# Mutating a nanobody against a Methanohalophilus acetyltransferase

The target was UDP-4-amino-4,6-dideoxy-N-acetyl-beta-L-altrosamine N-acetyltransferase from Methanohalophilus.

Target sequence: MEILGILKSNIKLDDFELINYLNLSTTEKEMVRTWRNLEDVRKWMYNDHIISKEEHSTFLDKLHIDCSNFYWLVRHIENGYLGVLSINKVDLKNKHAYFGTYANPESKILGKGYLLDKLAIKLAFNEINLHSLKLEVIEKNKGVIFLHKKVGFEIEGKLKEYVLKKGQWENVVVMGILNRK

Starting nanobody, numbered sequentially like the target: QVQLQESGGGLVQPGGSLRLSCAASGFTLPIDSMGWFRQAPGKEREFVAASFKIYGATNYADSVKGRFTISTDNAKNTVYLQMNSLNSGDTAVYYCAAITIPKLGPGSQKQYDYWGQGTQVTVSS

Here is the predicted structure of the unmutated complex.
């Protein structure tokens, strides 16, 4: 099975189903847009813009022809939606990618961020056999940096004054993990 | 200026064939993928076919598998959609889309997508 085919499909990992954004129901499409537009999620994103239904629809359309960026809605088989997981800037020649996550704010599942990180690593290393996985996080988000360290990510660099948010330049930390099979 | 220009649309009888073309011009970055979408009156735009140039792979919507074929001419930066066994359900405006991604530097992570103006395909008896 081609790796690109895996990346455009639903994926089952442990007790979770990763529902590819290509396969979202109408209700699920609106749900993930709503989550992305919450202040607690947007404030940590590079783009703080409120995403309209039209913008979201266009984004979902282009995923059909996107071969570098892939998105899943993560659902526990019994306990409901956990959050969103993405694999971005996929380079299958050099076997690396970036990833992103955000949790369902209404989920009562404990350790949501930790679980999303572990699922991203499983997807990246076990399902598509990447060599490394990277992430970028606004430096002020100390809790998320600590979480990534706990999962096994290491700081690899800092992008000084990399993003402009609400009139303030923010540093971004680059973290990574290697596939040590 | 970056442009995608579709051509080859028109009126055709059921069971007939058409070949659509989409010429890409003005791109300074490599095109990673190109694809076709369509929109019938009163309906949402839907995916038709994709060519993932960097991986040499293609994908099709279930409704067109076996009838439509996407292909490319790399020398001309052109993608084609060969449409066979057309039926009234294929009547729509067909749009070409392309994606480029800068390869270097953290600031080059921005993805650019481009859309053509569309070409009308009408299947009528």
């Amino acid at each position: 099975m081609e790796i690109l085919g895996i990346l455009k499909s639903n994926i089952k990992l442990d007790d979770f189903e990763l529902i590819n954004y290509l396969n979202l129901s109408t209700t699920e499409k609106e749900m993930v847009r709503t989550w992305r537009n919450l202040e607690d999620v947007r404030k940590w994103m590079y783009n703080d813009h409120i995403i309209s239904k039209e913008e979201h629809s266009t984004f979902l359309d282009k995923l059909h022809i996107d071969c570098s960026n892939f998105y899943w809605l993560v659902r526990h088989i019994e306990n409901g939606y956990l959050g969103v997981l993405s694999i971005n800037k996929v380079d299958l020649k050099n076997k690396h990618a970036y990833f992103g996550t955000y949790a369902n704010p209404e989920s009562k599942i404990l350790g949501k961020g930790y679980l999303l990180d572990k699922l991203a690593i499983k997807l990246a290393f076990n399902e598509i056999n990447l060599h490394s996985l990277k992430l970028e996080v606004i430096e002020k988000n100390k809790g998320v940096i600590f979480l990534h360290k706990k999962v096994g990510f290491e700081i690899e660099g800092k992008l000084k004054e990399y993003v402009l948010k609400k009139g303030q330049w923010e540093n971004v930390v680059v973290m990574g993990i290697l596939n040590r099979k | 200026q970056v442009q995608l220009q579709e051509s080859g649309g028109g009126l055709v009888q059921p069971g007939g064939s058409l070949r659509l073309s989409c010429a890409a011009s003005g791109f300074t970055l490599p095109i990673d993928s190109m694809g076709w979408f369509r929109q019938a009156p009163g309906k949402e735009r839907e995916f038709v076919a994709a060519s993932f140039k960097i991986y040499g792979a293609t994908n099709y919507a279930d409704s067109v598998k076996g009838r439509f074929t996407i292909s490319t001419d790399n020398a001309k930066n052109t993608v084609y959609l060969q449409m066979n066994s057309l039926n009234s359900g294929d009547t729509a405006v067909y749009y070409c889309a392309a994606i480029t991604i800068p390869k270097l530097g953290p600031g080059s992570q921005k993805q650019y997508d481009y859309w053509g103006q569309g070409t009308q395909v009408t299947v009528s008896s």

Every structure and binding outcome here was computed, not measured.

## 1. Gly35Ser + Gly107Asp

We began with two nanobody glycines: Gly35 in CDR1 grazed target Ile65, and Gly107 in CDR3 grazed target Tyr162. The mutant ranked worse than the starting design, which remained the incumbent.

Ser35 pressed against target Ile65, while Asp107 found no lasting partner. The nanobody shifted, gaining contacts with target Asp66 and Cys67, but its Ser33 lost a hydrogen bond to the Ile65 backbone, and its Phe37 and Ala50 left target His64 and Ile65. Perhaps serine crowded a close fit.

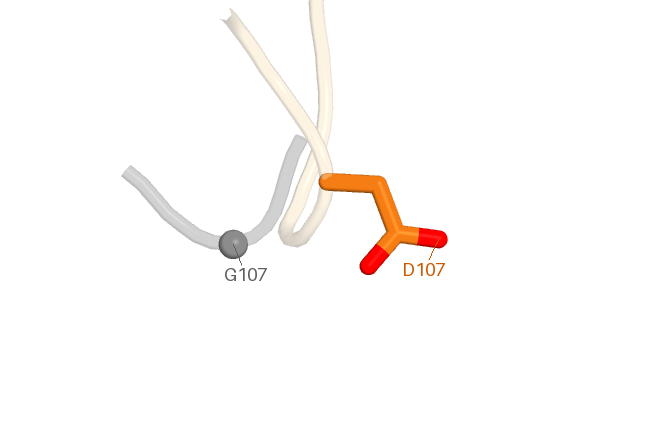
Gly107Asp, with the old binder laid onto the new pose, has no target residue near enough to draw; close-ups show old side chains gray, new ones orange and target residues blue. Each close-up shows one of several predicted models, with close polar atoms joined by dashes; the text counts only contacts that most of the models share.

## 2. Tyr55Ser + Ile99Tyr

Tyr55 in CDR2 rested on target Cys67 and Leu92, and Ile99 in CDR3 on target Ile65 and Asp66. Predicted binding was greatly reduced.

The mutant had no reliable placement. Serine may have surrendered useful hydrophobic surface, or tyrosine may have been too bulky beside target Ile65.

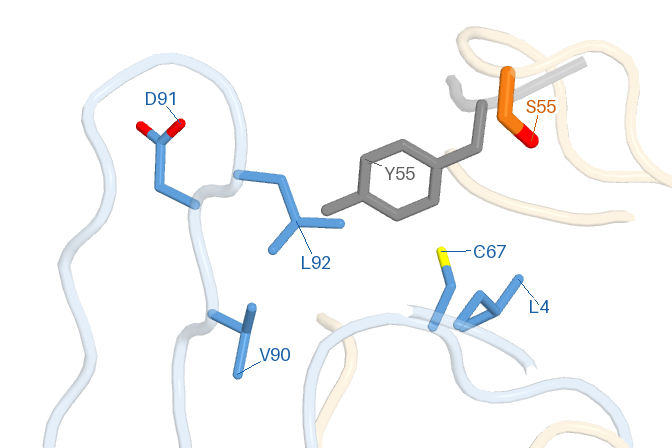
Tyr55Ser, overlaid on the incumbent's pose, with target Leu4, Cys67 and Val90 to Leu92.

## 3. Ile101Asp + Pro106Ala

Both CDR3 residues made only glancing contacts, Ile101 with target Ser68 and Asn69, and Pro106 with target Glu136, Leu159 and Tyr162. This pair ranked far worse.

Its position on the target was uncertain, and such faint contacts hardly explained the loss. Proline restricts the backbone, so removing it might have loosened the loop.

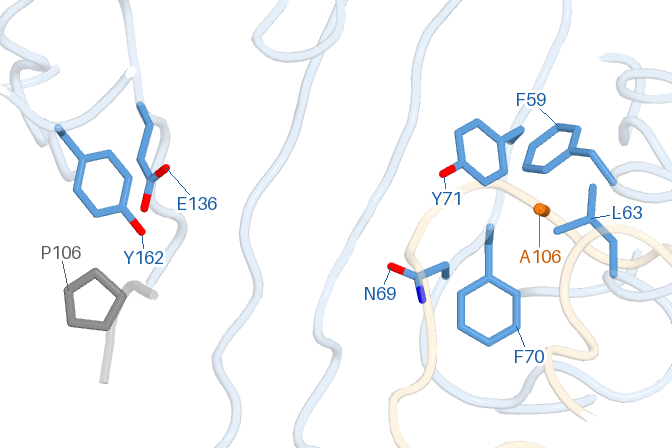
Pro106Ala, overlaid on the incumbent's pose, with target residues including Asn69, Glu136 and Tyr162.

## 4. Pro106Ile + Gln109Met

Next, the lightly engaged Pro106 changed together with CDR3's Gln109, which lay against target Lys89. The mutations were predicted to destabilize the complex severely.

No trustworthy pose emerged. A hydrophobic replacement had not rescued the loss of proline, although exchanging a polar amide for methionine could also have mattered.

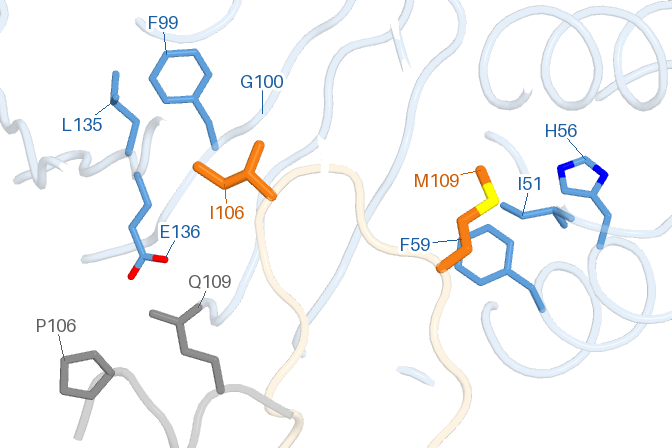
Pro106Ile + Gln109Met, overlaid on the incumbent's pose, with target residues including Phe59, Phe99 and Glu136.

## 5. Ile54Ala + Gln111Glu

Ile54 in CDR2 brushed target Cys67, while Gln111 in CDR3 hydrogen-bonded to target Lys62, Asp66 and Asn69. The mutant fell far below the incumbent.

Glu111 formed a salt bridge with target Lys62 and still bonded to Asn69, but it brought a negative charge close to Asp66. Ala54 had no steady contact, and nanobody Gln109 left target Lys89. Glutamine's amide can both donate and accept hydrogen bonds, which probably suited this mixed patch better than a carboxylate.

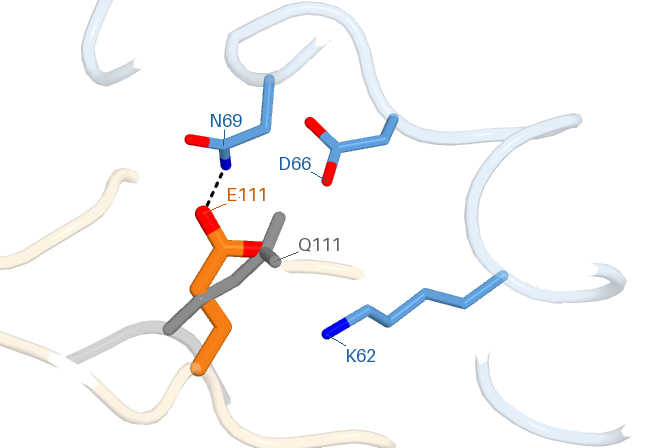
Gln111Glu with target Lys62, Asp66 and Asn69.

## 6. Ser33Glu + Phe52His

Ser33 in CDR1 hydrogen-bonded to the backbone of target Ile65, and Phe52 in CDR2 nestled against target Leu4, Lys8, Ile65 and Cys67. Predicted binding dropped sharply.

The nanobody adopted a different pose, in which neither new residue held a steady contact. Glutamate lacks serine's hydroxyl donor, and histidine is smaller and more polar than phenylalanine, so either could have undone the grip around target Ile65.

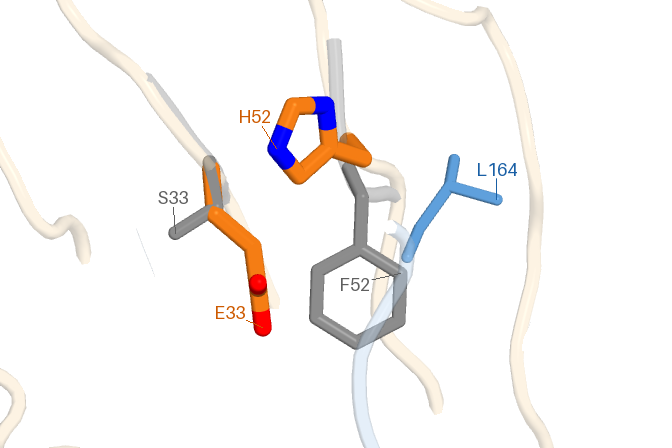
Ser33Glu + Phe52His, with the old binder laid onto the new pose, and target Leu164.

## 7. Asp32Glu + Gln111Glu

Asp32 in CDR1 only skimmed target Cys67, whereas Gln111 held its hydrogen bonds to target Lys62, Asp66 and Asn69. The combination ranked much worse.

It could not be placed reliably. Glu111 had now appeared with different partners in two poor mutants, strengthening the suspicion that target Asp66 repelled it.

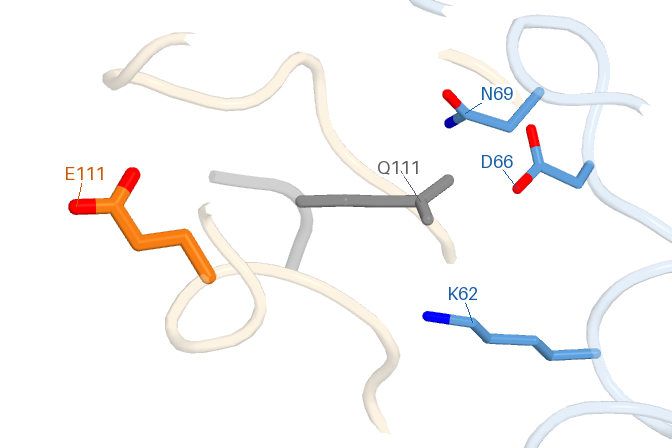
Gln111Glu, overlaid on the incumbent's pose, with target Lys62, Asp66 and Asn69.

## 8. Gly35Phe + Asp113Tyr

Gly35 sat at the edge of target Ile65, and Asp113 in CDR3 lay against target Lys62 in a salt bridge. A large destabilization was predicted.

The model gave no dependable arrangement. A ring may not have fitted where glycine had been, and the salt bridge was removed at the same time, so the effects could not be separated.

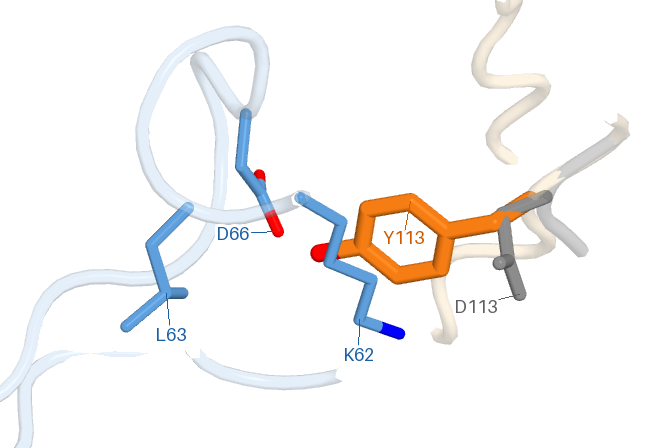
Asp113Tyr, overlaid on the incumbent's pose, with target Lys62, Leu63 and Asp66.

## 9. Tyr55Met + Gln109Leu

Here Tyr55 contacted target Cys67 and Leu92, and Gln109 contacted target Lys89. Replacing both reduced predicted binding substantially.

The pose was doubtful, leaving the cause unclear. Hydrophobic replacements for Gln109 had now fared badly twice, though never alone.

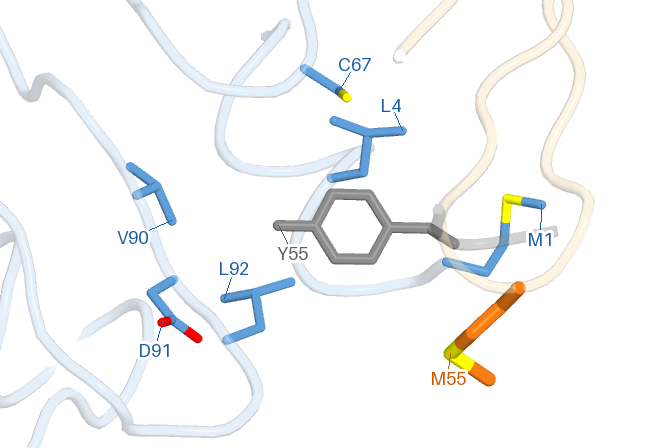
Tyr55Met with target Met1, Leu4, Cys67 and Val90 to Leu92.

## 10. Leu29Gly + Phe52Tyr

Leu29 in CDR1 had no lasting target contact, while Phe52 lay among target Leu4, Lys8, Ile65 and Cys67. The mutant ranked better and became the incumbent, with both mutations carried forward.

Tyr52 kept the ring's contacts and added a hydrogen bond to the backbone of target His64. Gly29 remained unengaged, and nanobody Gln109 lost contact with target Lys89. The new bond was the likeliest source of the gain, although an indirect effect of Gly29 remained possible.

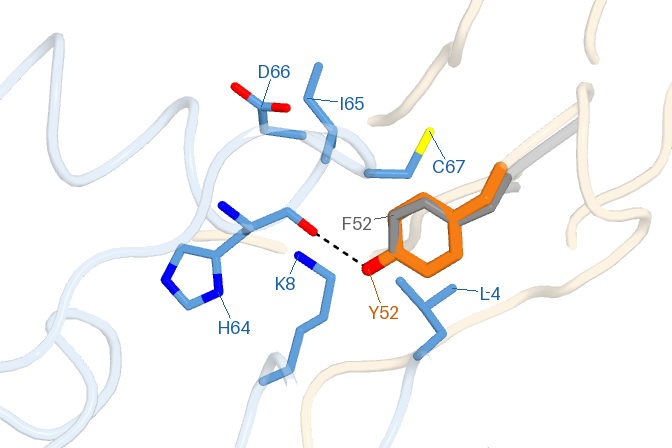
Phe52Tyr with target Leu4, Lys8 and His64 to Cys67.

## 11. Pro106Val + Asp113Glu

In this incumbent, Pro106 had no steady target partner, and Asp113 still formed its salt bridge with target Lys62. The mutant ranked far worse.

No convincing pose was found, even though glutamate preserved the charge. Every mutant lacking Pro106 had fared badly, suggesting a role in shaping CDR3, but glutamate's extra length could also have contributed.

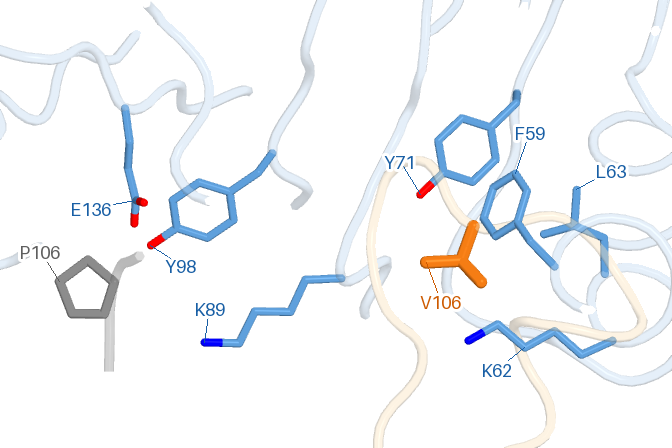
Pro106Val, overlaid on the incumbent's pose, with target residues including Lys62, Lys89 and Glu136.

## 12. Tyr55Leu + Asp113Phe

Tyr55 still leaned on target Cys67 and Leu92, and Asp113 still paired with target Lys62. Predicted binding improved, and both mutations entered the new incumbent.

Phe113 spread across Thr58, Lys62 and Ile65 on the target's helix, while Leu55 merely brushed target Met1. Nanobody Ile54 now reached target Leu92, and nanobody Ile99 and Gln111 gained packing and hydrogen bonding, respectively, with target Lys62.

Lysine has a long hydrocarbon stem, and covering it and its neighbours plausibly outweighed the lost salt bridge. That also suggested that the earlier aromatic here, Tyr113, might have suffered from its partner, Phe35.

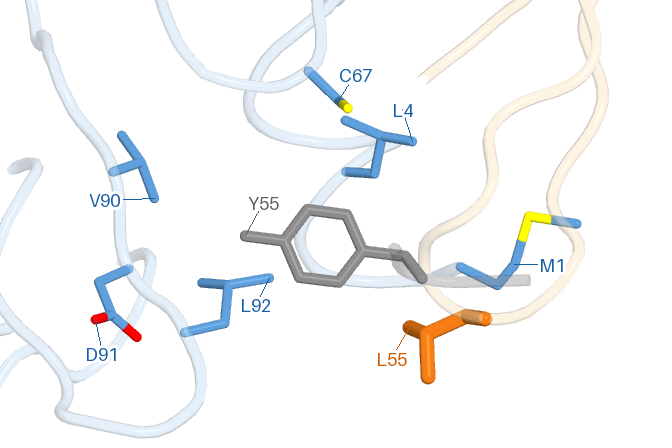
Tyr55Leu with target Met1, Leu4, Cys67 and Val90 to Leu92.

## 13. Gly35Phe + Tyr52Leu

Gly35 grazed target Ile65, while Tyr52 contacted target Leu4, Lys8 and Ile65 and bonded to the His64 backbone. These mutations were predicted to destabilize the complex greatly.

The mutant lacked a credible pose. Leucine offered neither a flat ring nor a hydroxyl, and Phe35 may again have crowded the interface.

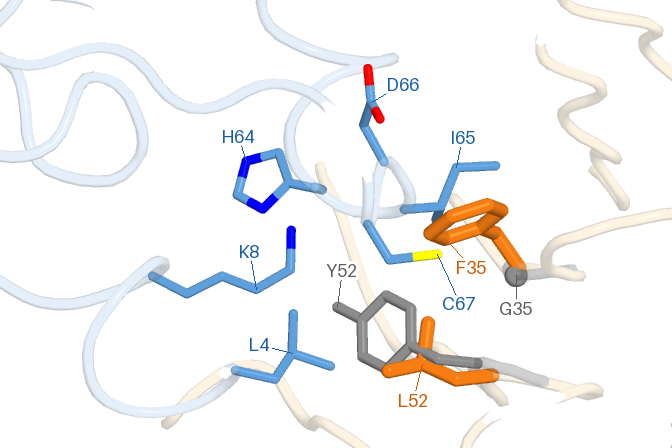
Gly35Phe + Tyr52Leu, overlaid on the incumbent's pose, with target Leu4, Lys8 and His64 to Cys67.

## 14. Asp32Glu + Leu104Arg

Asp32 lightly brushed target Cys67, and Leu104 in CDR3 had no lasting target contact. The pair ranked better, so both were kept in the new incumbent.

Glu32 still only brushed target Cys67, and Arg104 found no steady partner, so the contacts did not explain the gain. Glu32 was tolerated here, however, which pointed further toward Glu111 as the problem in mutant 7.

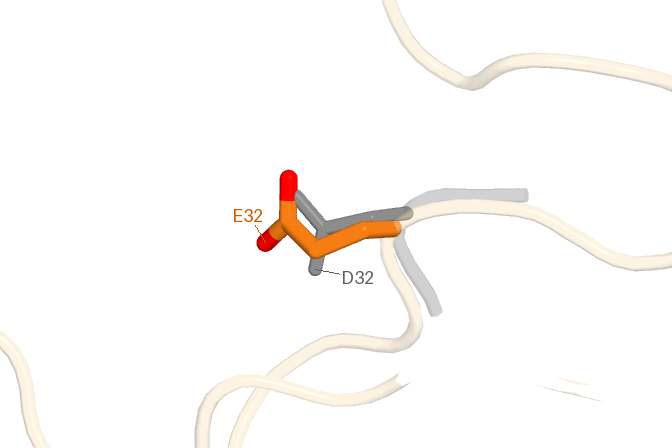
Asp32Glu, with no target residue near enough to draw.

## 15. Gly35Thr + Tyr52Phe

Gly35 remained beside target Ile65, and Tyr52 retained its ring contacts and its bond to the target's His64 backbone. Predicted binding was heavily reduced.

The placement was unreliable. Phenylalanine removed the hydroxyl, but the starting design had bound in the model with Phe52, so threonine seemed the likelier disruptor. Every mutant with a side chain at nanobody position 35 had ranked worse.

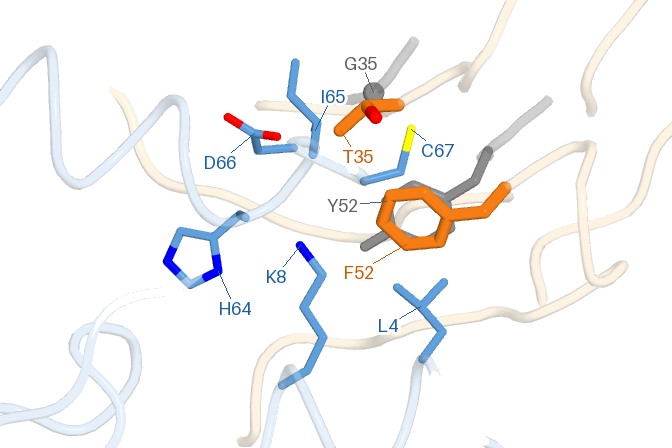
Gly35Thr + Tyr52Phe with target Leu4, Lys8 and His64 to Cys67.

## 16. Glu32Asp + Phe113Asp

These mutations restored two starting residues, replacing Glu32, which skimmed target Cys67, and Phe113, which covered target Thr58, Lys62 and Ile65. The mutant ranked worse, and the incumbent stood.

Asp113 touched only target Lys62, without its former salt bridge, and Asp32 had no steady contact. Nanobody Leu55 gained contact with target Leu4, but Gln111 lost its bond to target Asn69. The result supported a useful role for the Phe113 ring without isolating it.

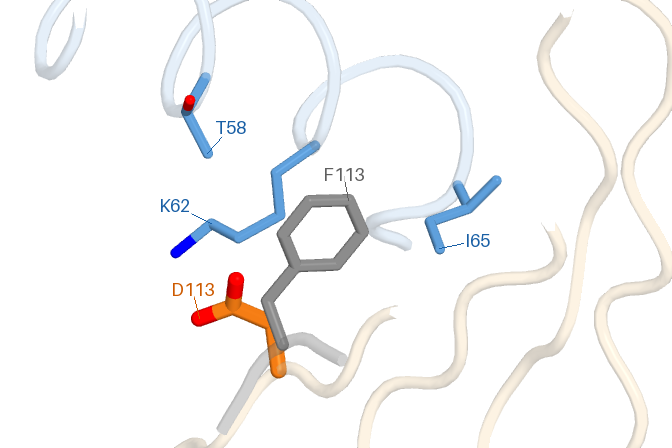
Phe113Asp with target Thr58, Lys62 and Ile65.

## What the predictions favored

The best design was mutant 14, carrying Leu29Gly + Asp32Glu + Phe52Tyr + Tyr55Leu + Leu104Arg + Asp113Phe. It ranked far better than the start, and its interface was predicted with confidence.

Final sequence: QVQLQESGGGLVQPGGSLRLSCAASGFTGPIESMGWFRQAPGKEREFVAASYKILGATNYADSVKGRFTISTDNAKNTVYLQMNSLNSGDTAVYYCAAITIPKRGPGSQKQYFYWGQGTQVTVSS

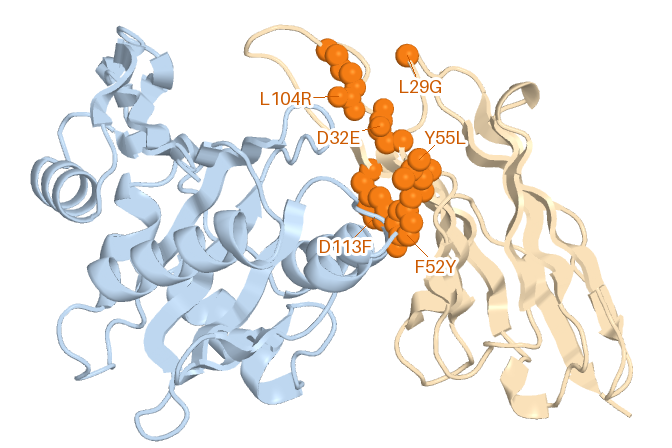
The whole final complex, with the target pale blue, the nanobody pale orange and side chains that differ from the start as orange spheres.

The predictions favored a binder wrapped around the target's helix from Thr58 to Ile65 and the loop after it. Target Ile65 was the centre, surrounded by the nanobody's small Ser33 and Ala50 and its larger Phe37, Tyr52, Ile99 and Phe113. The framework took part too: Phe37 and Trp115 lay against target Asp61, Arg45 formed a salt bridge with it, and Phe47 covered target His64.

Mutations always came in pairs, so individual preferences remained inferences. On the nanobody, the predictions favored tyrosine at 52, combining a ring with a hydrogen bond to the target's His64 backbone, and a hydrophobic ring at 113 over target Lys62. They also favored a small hydroxyl at 33 for the target's Ile65 backbone, and a neutral amide at 111 among target Lys62, Asp66 and Asn69. The changes to avoid were adding a side chain at Gly35, replacing Pro106, losing the six-membered ring at 52, and placing a negative charge at 111 beside target Asp66.